# Mutating an antibody against InvB

The target was InvB, of the type III secretion apparatus: MHYNIAERLRKTLSNMGYPVESSQFDAHSTIEISFTNIPSLYFSVIDDRLWLWSALDWMDSSTFTSWGAELWEELQAALCWVVTGQPVLGQGSEGYELKALVDDHCFDEESRLEELLEGFYVLCVRLSDRFSQSR

The starting antibody Fv, with its heavy and light chains each numbered sequentially: VH: QVQLQQPGAELVKPGASVKLSCKASGYTSVLYTMNWVKQRPGQGLEWIGNIFSGFDVTNYNERFKSKATLTVDTSSSTAYMQLSSLTSDDSAVYYCARRDISYGTLAYWGQGTLVTVSA VL: EIVMTQAAPSVPVTPGESVSISCRSSKSATDSDGYTYLYWFLQRPGQSPQLLIYRGSNRLSGVPDRFSGSGSGTAFTLRISRVEAEDVGVYYCLQTEGARFTFGAGTKLELK

Co-folded model of the target and the binder:
Amino acid sequence: MHYNIAERLRKTLSNMGYPVESSQFDAHSTIEISFTNIPSLYFSVIDDRLWLWSALDWMDSSTFTSWGAELWEELQAALCWVVTGQPVLGQGSEGYELKALVDDHCFDEESRLEELLEGFYVLCVRLSDRFSQSR
Amino acid sequence: QVQLQQPGAELVKPGASVKLSCKASGYTSVLYTMNWVKQRPGQGLEWIGNIFSGFDVTNYNERFKSKATLTVDTSSSTAYMQLSSLTSDDSAVYYCARRDISYGTLAYWGQGTLVTVSA
Amino acid sequence: EIVMTQAAPSVPVTPGESVSISCRSSKSATDSDGYTYLYWFLQRPGQSPQLLIYRGSNRLSGVPDRFSGSGSGTAFTLRISRVEAEDVGVYYCLQTEGARFTFGAGTKLELK
């Protein structure tokens, strides 16, 4: 099968009811999924690999000094269809990002990307609920 | 398993509105699409529309776009459909049905609410 | 807009016979991604619809192996071998396109 990650992603989002026509996605672009209760989630294709990630704009270094152990605890939860089985929390040039490298087998079944998205969403909700008011 | 609970019946007057509920229980995903389906007595199934709670996005069958309004209350795991400007053509059983991720279609159905619009 | 046609509104059957129920679509249910977005439901008298076959040919767990789905493109068939009394009801095909759903008009399976 020729390269089709972007097409598989658009199809899955369409089947979930996300407005595919309003999203532009190619090998150099990022799809944003907006939610009412958490920061946006993003899908990006980088070097023929799919990343799922969120910019946790509520997080700063004081989050770690106040809640480091609790944050570590939340990040131990397993996440299906991710290469490492867990997401990575890291600091980018403009802030903190929760990132997951999507497993190639995520595309073997049409349901797997939906399962990944739900797991990542649930984690983002828990992080926001538990830590976004940590001042 | 997932169970969808709907009231058994609603008796309403022409011109009024009614708000039908569908409460989910059992294991359910937090991102879900709830669908609504109409069935007039002795007739087939018509898809009305759906709502996806995570995206706050609705999709309607054009024939129902001015008739039905779909909402969801995530805190109570309850989806709602409001039917407006009721006429006798709206007398039917209304099902809620949830898409299952693995099957990709409507695997879980409520028992339906019989709406009777009487002059 | 997708139009689903089940040409036979009813099919009389004697218990033990085999029957086939047809479903045709105005638009291919076999998408360019290789998936088939065609499903079969049974609604028994007084009950909600229940899913029998997903993605054209896959039986749900608990569905007897006398039910089989086949077809591709715009033409699909549900076959019921050795019909039993419990198989009486209305059979609907369903096609999905993205988040949109279109039902066929139904085919009622009746005992002679």
């Amino acid at each position: 099968m020729h390269y089709n990650i972007a097409e598989r992603l658009r199809k899955t989002l369409s089947n979930m009811g996300y407005p595919v026509e309003s999203s532009q996605f190619d090998a150099h672009s990022t799809i944003e999924i907006s939610f009412t209760n958490i920061p946006s989630l993003y899908f990006s294709v980088i070097d023929d690999r799919l990343w799922l990630w969120s910019a946790l704009d509520w997080m700063d270094s004081s989050t770690f000094t106040s809640w480091g152990a609790e944050l570590w605890e939340e990040l131990q939860a397993a996440l299906c269809w991710v290469v490492t089985g867990q997401p990575v929390l890291g600091q980018g040039s403009e802030g903190y990002e929760l990132k997951a490298l999507v497993d190639d087998h995520c595309f073997d079944e049409e349901s797997r990307l939906e399962e990944l998205l739900e797991g990542f969403y649930v984690l983002c909700v828990r992080l926001s609920d538990r830590f976004s008011q940590s001042r | 398993q997932v169970q969808l609970q709907q009231p058994g019946a609603e008796l309403v007057k022409p011109g009024a509105s009614v708000k039908l509920s569908c409460k989910a229980s059992g294991y359910t995903s937090v991102l879900y699409t709830m669908n609504w389906v109409k069935q007039r007595p002795g007739q087939g199934l018509e898809w009305i529309g759906n709502i996806f709670s995570g995206f706050d996005v609705t999709n309607y069958n054009e024939r129902f776009k001015s008739k039905a309004t779909l909402t969801v209350d995530t805190s109570s795991s309850t989806a709602y459909m409001q039917l407006s400007s009721l006429t006798s053509d709206d007398s039917a059983v209304y099902y809620c049905a949830r898409r299952d991720i693995s099957y990709g279609t409507l695997a879980y159905w409520g028992q339906g609410t019989l709406v009777t619009v009487s002059a | 807009e997708i139009v689903m046609t089940q040409a036979a509104p009813s099919v009389p059957v004697t218990p033990g016979e085999s029957v086939s129920i047809s479903c045709r679509s105005s638009k291919s249910a076999t998408d360019s991604d290789g998936y088939t977005y065609l499903y079969w439901f049974l609604q028994r008298p007084g009950q909600s619809p229940q899913l029998l076959i997903y993605r054209g040919s896959n039986r749900l767990s608990g569905v007897p192996d006398r039910f089989s789905g086949s077809g591709s493109g715009t033409a699909f068939t549900l076959r019921i071998s050795r019909v039993e009394a419990e198989d009486v009801g209305v059979y609907y095909c369903l096609q999905t396109e993205g988040a949109r759903f279109t039902f066929g008009a139904g085919t009622k399976l009746e005992l002679k």

All structures and binding outcomes here are computed predictions, and none was measured in an experiment.

1. Light Y35L+A99V was predicted to be neutral. In CDR-L1, light Y35 had rested against the target's E110 and hydrogen-bonded to its backbone, whereas the leucine found no lasting partner. In CDR-L3, light A99 had made a backbone-to-backbone hydrogen bond with target S14. The valine traded that bond for contact with S14, G17 and P19, where a target helix runs into a loop, and heavy V57 also picked up target Y18. The new packing may have offset the lost bonds, or neither change may have mattered much. The starting design remained the baseline.

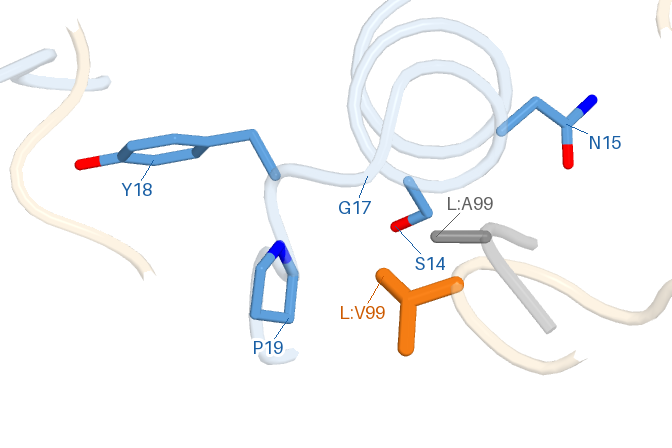
Light A99V beside target S14, N15, G17, Y18 and P19, with the old side chain in gray, the new one in orange and the target's residues in blue. These views use one predicted model apiece and draw its polar contacts as dashes; the text goes by what most predictions agree on, which may be fewer bonds.

2. Light Y37F was predicted to be severely damaging. This CDR-L1 tyrosine had leaned on the target's K11 and hydrogen-bonded to N15, a turn further along the same helix. Phenylalanine keeps the ring and lacks only the hydroxyl, yet the mutant could not be placed on the target with confidence. That suggests the hydroxyl mattered, plausibly because the amide of target N15 needs a polar partner when the antibody covers it. The mutation was dropped.

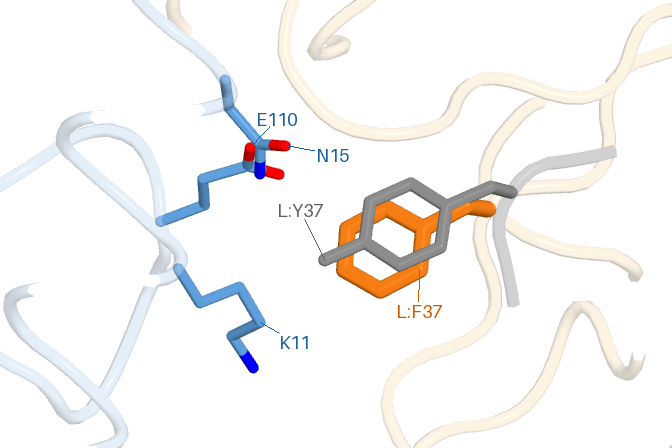
Light Y37F with target K11, N15 and E110.

3. Light A99Q was predicted to destabilize the complex greatly. The alanine's backbone bond to target S14 had put this part of CDR-L3 right against the target, and with glutamine no reliable binding mode emerged. Valine had been tolerated here in mutant 1, albeit with a second mutation. One reading is that the spot accepts a compact nonpolar side chain but has neither room nor partners for a longer, polar one. The baseline kept its alanine.

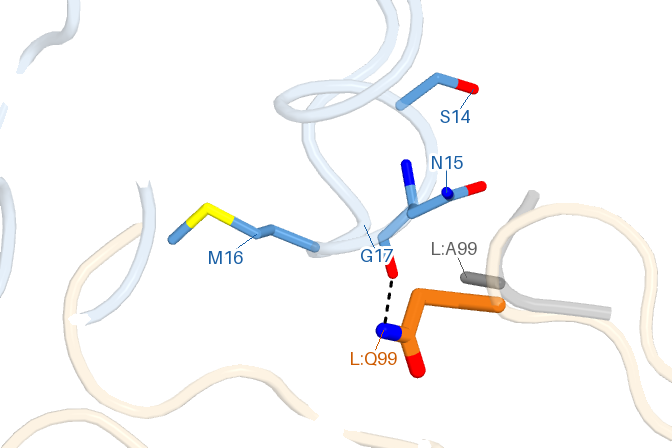
Light A99Q with target S14, N15, M16 and G17.

4. Heavy R99H was also predicted to be strongly deleterious. From CDR-H3, the arginine had formed a salt bridge with E114 on an acidic target helix. Histidine is shorter and mostly uncharged at neutral pH, so it probably could supply neither the reach nor the charge for that pairing. The modelled complex became too uncertain to show new contacts, and the arginine stayed.

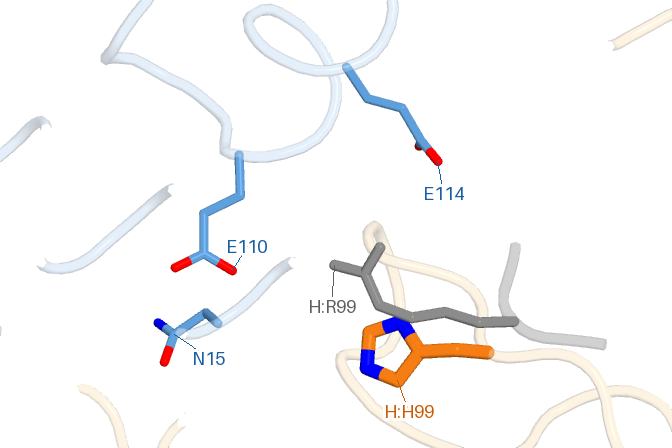
Heavy R99H with target N15, E110 and E114.

5. Light G98E was predicted to be damaging, though less so than the previous three mutants. The CDR-L3 glycine had only grazed target S14 and N15, and the glutamate made no persistent contact at all. Around it, the interface shifted. Heavy N59 met target P19 and heavy R99 bonded to the backbone of target N15, but light A99 lost its backbone bond to target S14, and light D31 came close to the like-charged target E7. The long side chain may have nudged the antibody into a poorer fit without earning a contact of its own. It was not kept.

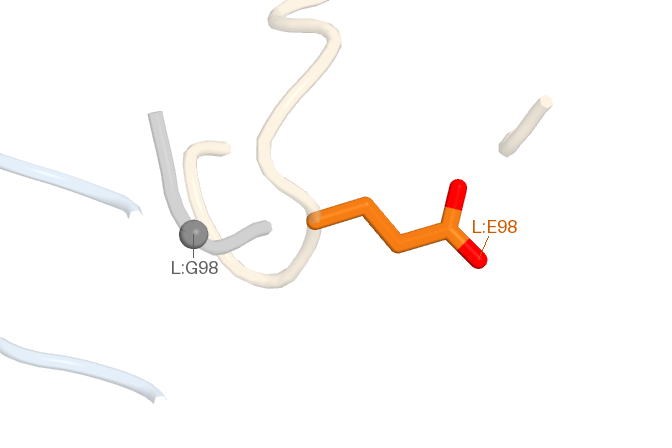
Light G98E, with the old binder laid onto the new pose and no target residue near enough to be drawn.

6. Heavy R99Q+G104R was predicted to be highly deleterious. Glutamine removed the charge that had paired with target E114, while a new arginine replaced a CDR-H3 glycine that had no regular contact with the target. The loop's net charge was unchanged, but the mutant had no dependable position on InvB. Together with mutant 4, this hints that the positive charge is needed at heavy 99 specifically. However, a bulky residue in place of glycine could also have distorted the loop, so the blame cannot be divided. Neither mutation was retained.

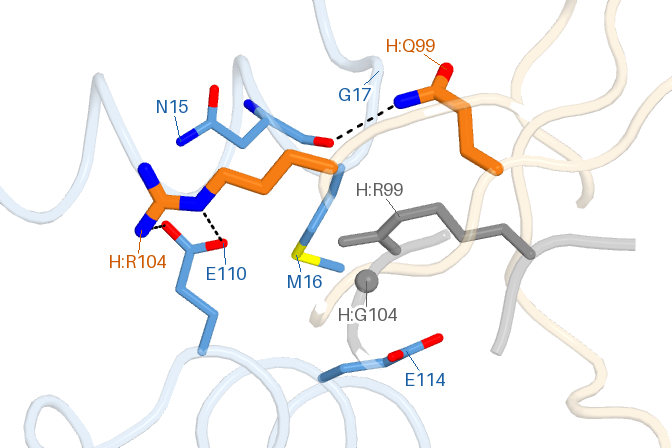
Heavy R99Q+G104R with target N15, M16, G17, E110 and E114.

7. For light D31K, the prediction was a sharp destabilization of the complex. The CDR-L1 aspartate had made a salt bridge with the target's K11, and the mutation set one positive charge opposite another. No trustworthy arrangement of the complex was found. Replacing attraction with repulsion is the likely cause, and the baseline was left as it was.

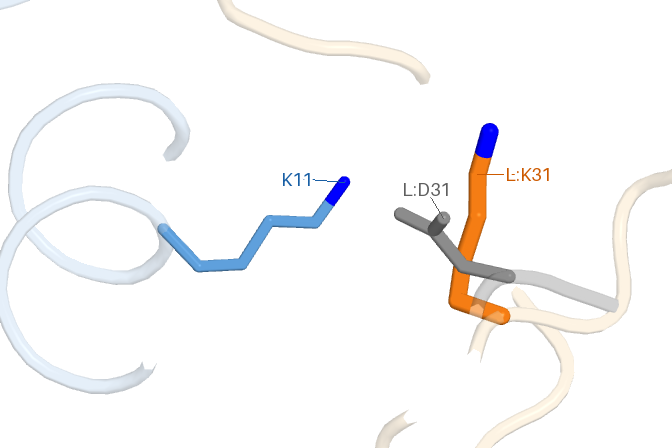
Light D31K near target K11, with the mutant laid onto the earlier design's pose.

8. Light D33T was predicted to be very damaging as well. This second CDR-L1 aspartate had only brushed target K11, yet with threonine the antibody's placement became uncertain. So faint a contact does not explain so large an effect. The aspartate may have added to the negative charge around the lysine, or helped to hold the shape of its own loop, something a branched threonine might do poorly. The mutant was discarded.

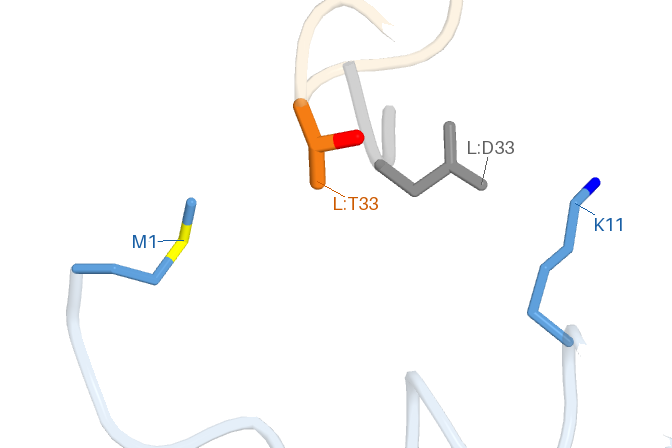
Light D33T near target M1 and K11, with the mutant laid onto the earlier design's pose.

9. Heavy I101W plus light G98D was predicted to be advantageous. In CDR-H3, the isoleucine had touched target S111 and E114. Tryptophan kept those contacts, extended along the helix to E115 and E118, and hydrogen-bonded to E114. It suits such a surface because its broad ring can cover the nonpolar stems of glutamates while its NH bonds to a carboxylate. In CDR-L3, the aspartate lay only loosely against target K11 and S14, where the glycine had skimmed S14 and N15. Unlike the longer glutamate of mutant 5, it left the backbone bond of light A99 intact. Elsewhere, heavy V57 gained contact with target Y18, and light Y35 lost its bond to the backbone of target E110. The tryptophan's contacts changed more visibly, but neither mutation was tried alone, so the credit belongs to the pair. Both entered the new baseline.

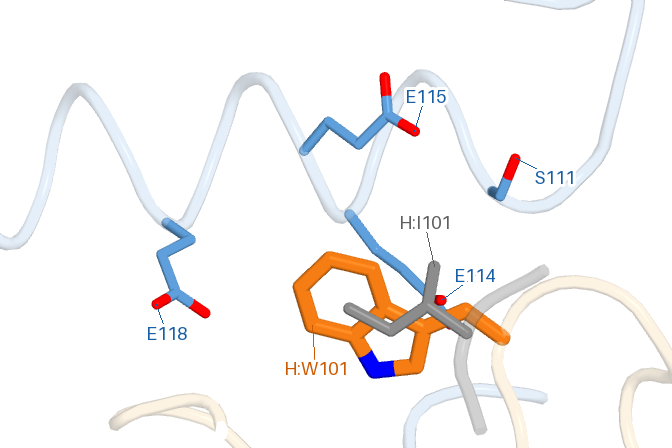
Heavy I101W with target S111, E114, E115 and E118.

10. Heavy L31K plus light E97I was predicted to destabilize the complex severely. The CDR-H1 leucine had nestled against target L117, E118 and Y121, while the CDR-L3 glutamate had sat at the fringe of target K11. The mutant's binding mode could not be settled. Lysine might seem a match for target E118, but it would also bring a charge up against the nonpolar L117 and the ring of Y121. Isoleucine, meanwhile, removed another negative charge from near target K11. Either or both could have caused the harm, and both were dropped.

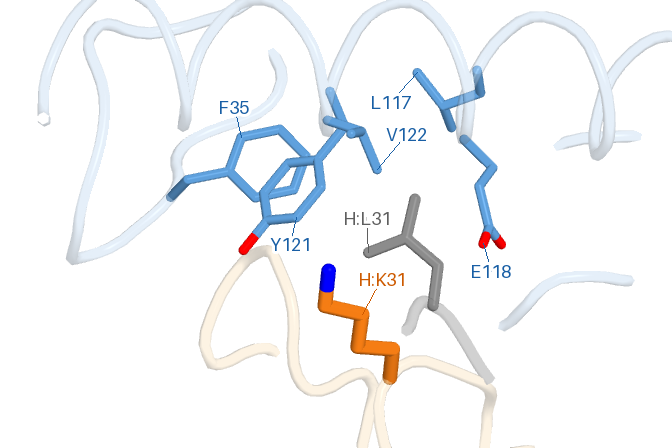
Heavy L31K near target F35, L117, E118, Y121 and V122, with the mutant laid onto the earlier design's pose.

11. Heavy S102L was predicted to be deleterious. The serine, next to the new tryptophan in CDR-H3, had made only glancing contact with target S111, and the leucine did no more. The contacts offer no explanation, though a larger greasy side chain with nothing to bury itself against may have been a liability. The baseline kept serine.

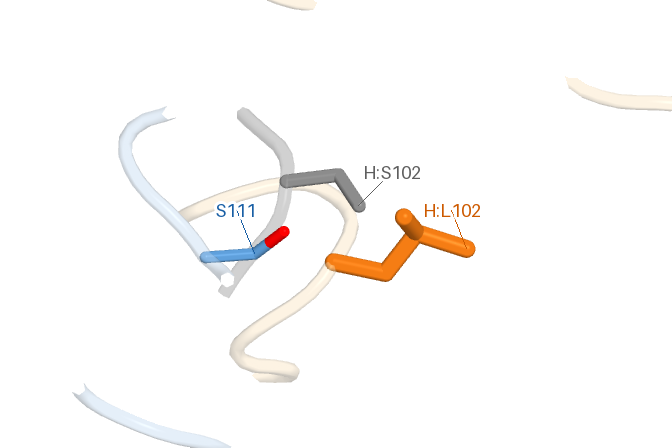
Heavy S102L with target S111.

12. Heavy F52L was predicted to be beneficial. The CDR-H2 phenylalanine had lain against target M16, at the end of a helix, whereas the leucine settled against G17 and Y18 in the loop that follows. Leucine is still hydrophobic but is smaller and more flexible. It may have fitted closer to that loop, where the target's glycine leaves the backbone exposed. The mutation joined the baseline.

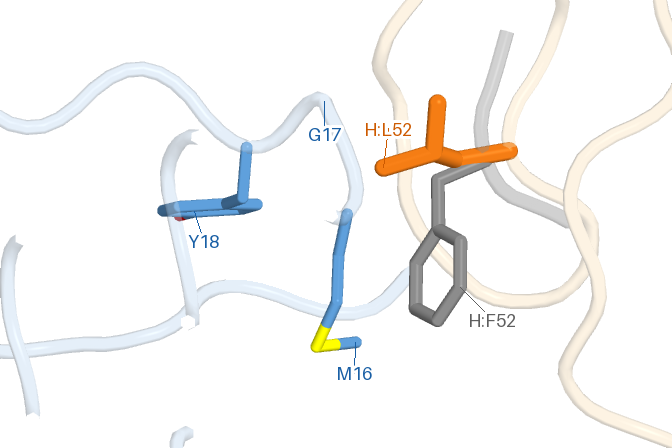
Heavy F52L with target M16, G17 and Y18.

13. Heavy F55S was predicted to destabilize the complex. This CDR-H2 ring had sat in a hydrophobic patch formed by target Y18, I33 and F35. Serine still touched Y18 and F35, and even hydrogen-bonded to Y18, but it no longer reached I33. Heavy L52 also lost contact with target G17 and light Y37 with target N15, although light Y35 regained a touch on target E110. The new hydrogen bond apparently could not make up for the lost nonpolar bulk, so phenylalanine stayed.

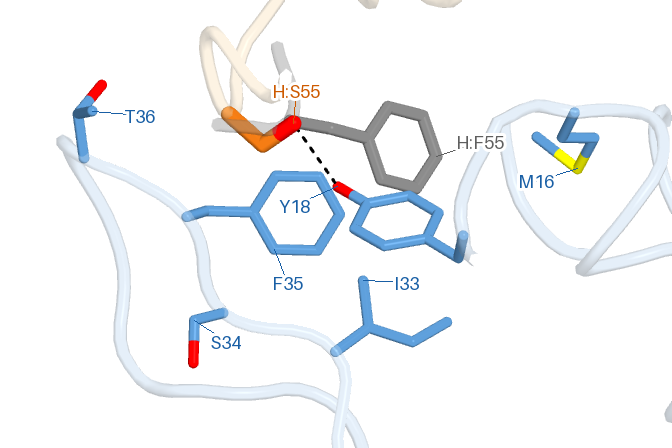
Heavy F55S with target M16, Y18, I33, S34, F35 and T36.

14. Heavy F55Y was predicted to be tolerated, with no real gain or loss. Tyrosine met the same target residues as phenylalanine, Y18, I33 and F35, and its hydroxyl added no bond to the target. Read alongside the serine mutant, this suggests that the patch rewards a large ring and gains little from a hydroxyl. The baseline was unchanged.

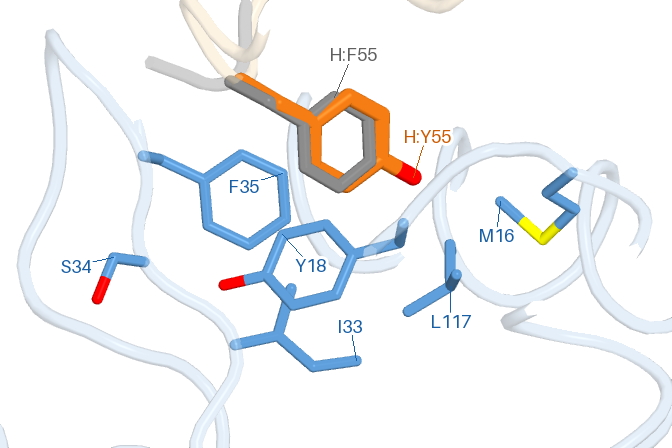
Heavy F55Y with target M16, Y18, I33, S34, F35 and L117.

15. Heavy G54H was predicted to stabilize the complex. The CDR-H2 glycine had used its backbone to hydrogen-bond with target T36, including a backbone-to-backbone bond. Histidine preserved that bonding and added a side chain that both lay against target Y121 and hydrogen-bonded to it. A polar ring is a natural partner for tyrosine, and this one probably helped by letting a single residue grip both the target's T36 loop and its Y121 helix. It was carried forward.

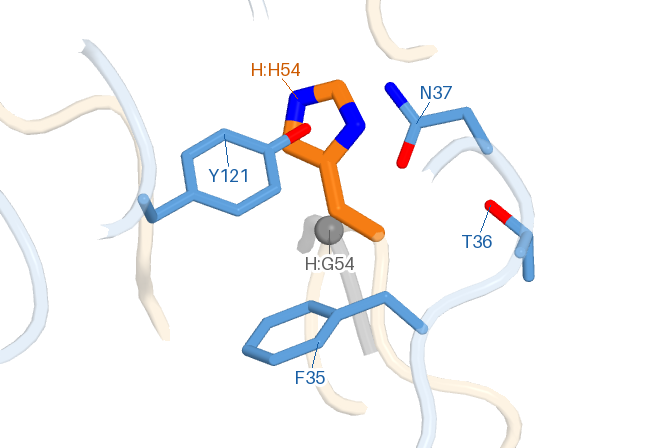
Heavy G54H with target F35, T36, N37 and Y121.

Mutant 15 was the best design overall, carrying heavy F52L+G54H+I101W and light G98D. Its interface was modelled with confidence, and it was predicted to bind far better than the starting antibody.

Its sequence was: VH: QVQLQQPGAELVKPGASVKLSCKASGYTSVLYTMNWVKQRPGQGLEWIGNILSHFDVTNYNERFKSKATLTVDTSSSTAYMQLSSLTSDDSAVYYCARRDWSYGTLAYWGQGTLVTVSA VL: EIVMTQAAPSVPVTPGESVSISCRSSKSATDSDGYTYLYWFLQRPGQSPQLLIYRGSNRLSGVPDRFSGSGSGTAFTLRISRVEAEDVGVYYCLQTEDARFTFGAGTKLELK

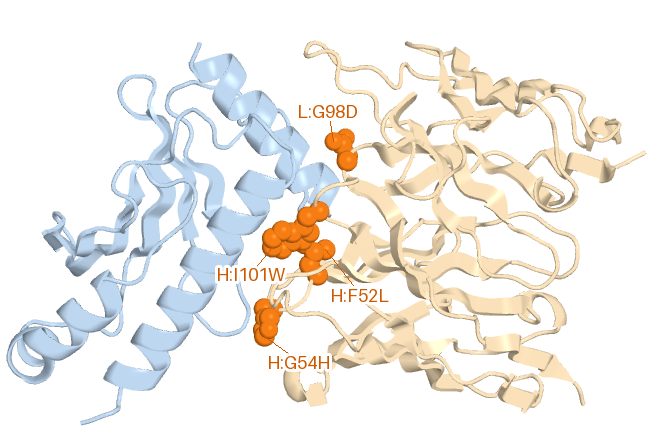
The whole final complex, with the target in pale blue, the binder in pale orange and the side chains that differ from the start as orange spheres.

For InvB, the predictions favor a binder that matches opposite charges in separate places. The target's acidic helix wants arginine at heavy 99, which in the final model formed salt bridges with both E110 and E114, while light R55 also paired with E110. The target's K11 wants an acidic neighborhood, with aspartates kept at light 31 and 33. Nearby, tyrosine was preferred to phenylalanine at light 37, although its hydrogen bond to target N15 was absent from the final model. Light 99 should stay compact beside target S14.

The predictions also favor side chains shaped to the surface between these charges and beyond them. That means an aromatic ring at heavy 55 for target Y18, I33 and F35, leucine at heavy 52 for the G17 and Y18 loop, and histidine at heavy 54 to reach target Y121 while keeping the backbone bonds to T36. Tryptophan at heavy 101, spread along the acidic helix, was favored in combination with aspartate at light 98, which ended up hydrogen-bonded to target S14. Leucine at heavy 31 looks worth keeping against target L117 and Y121, though it was only changed as part of a pair.

The changes to avoid, by these predictions, are removing or reversing the charges that face target K11 and E114, shrinking the ring at heavy 55, and adding glutamate at light 98, glutamine at light 99 or leucine at heavy 102. A residue that hardly contacts the target is not necessarily free to change.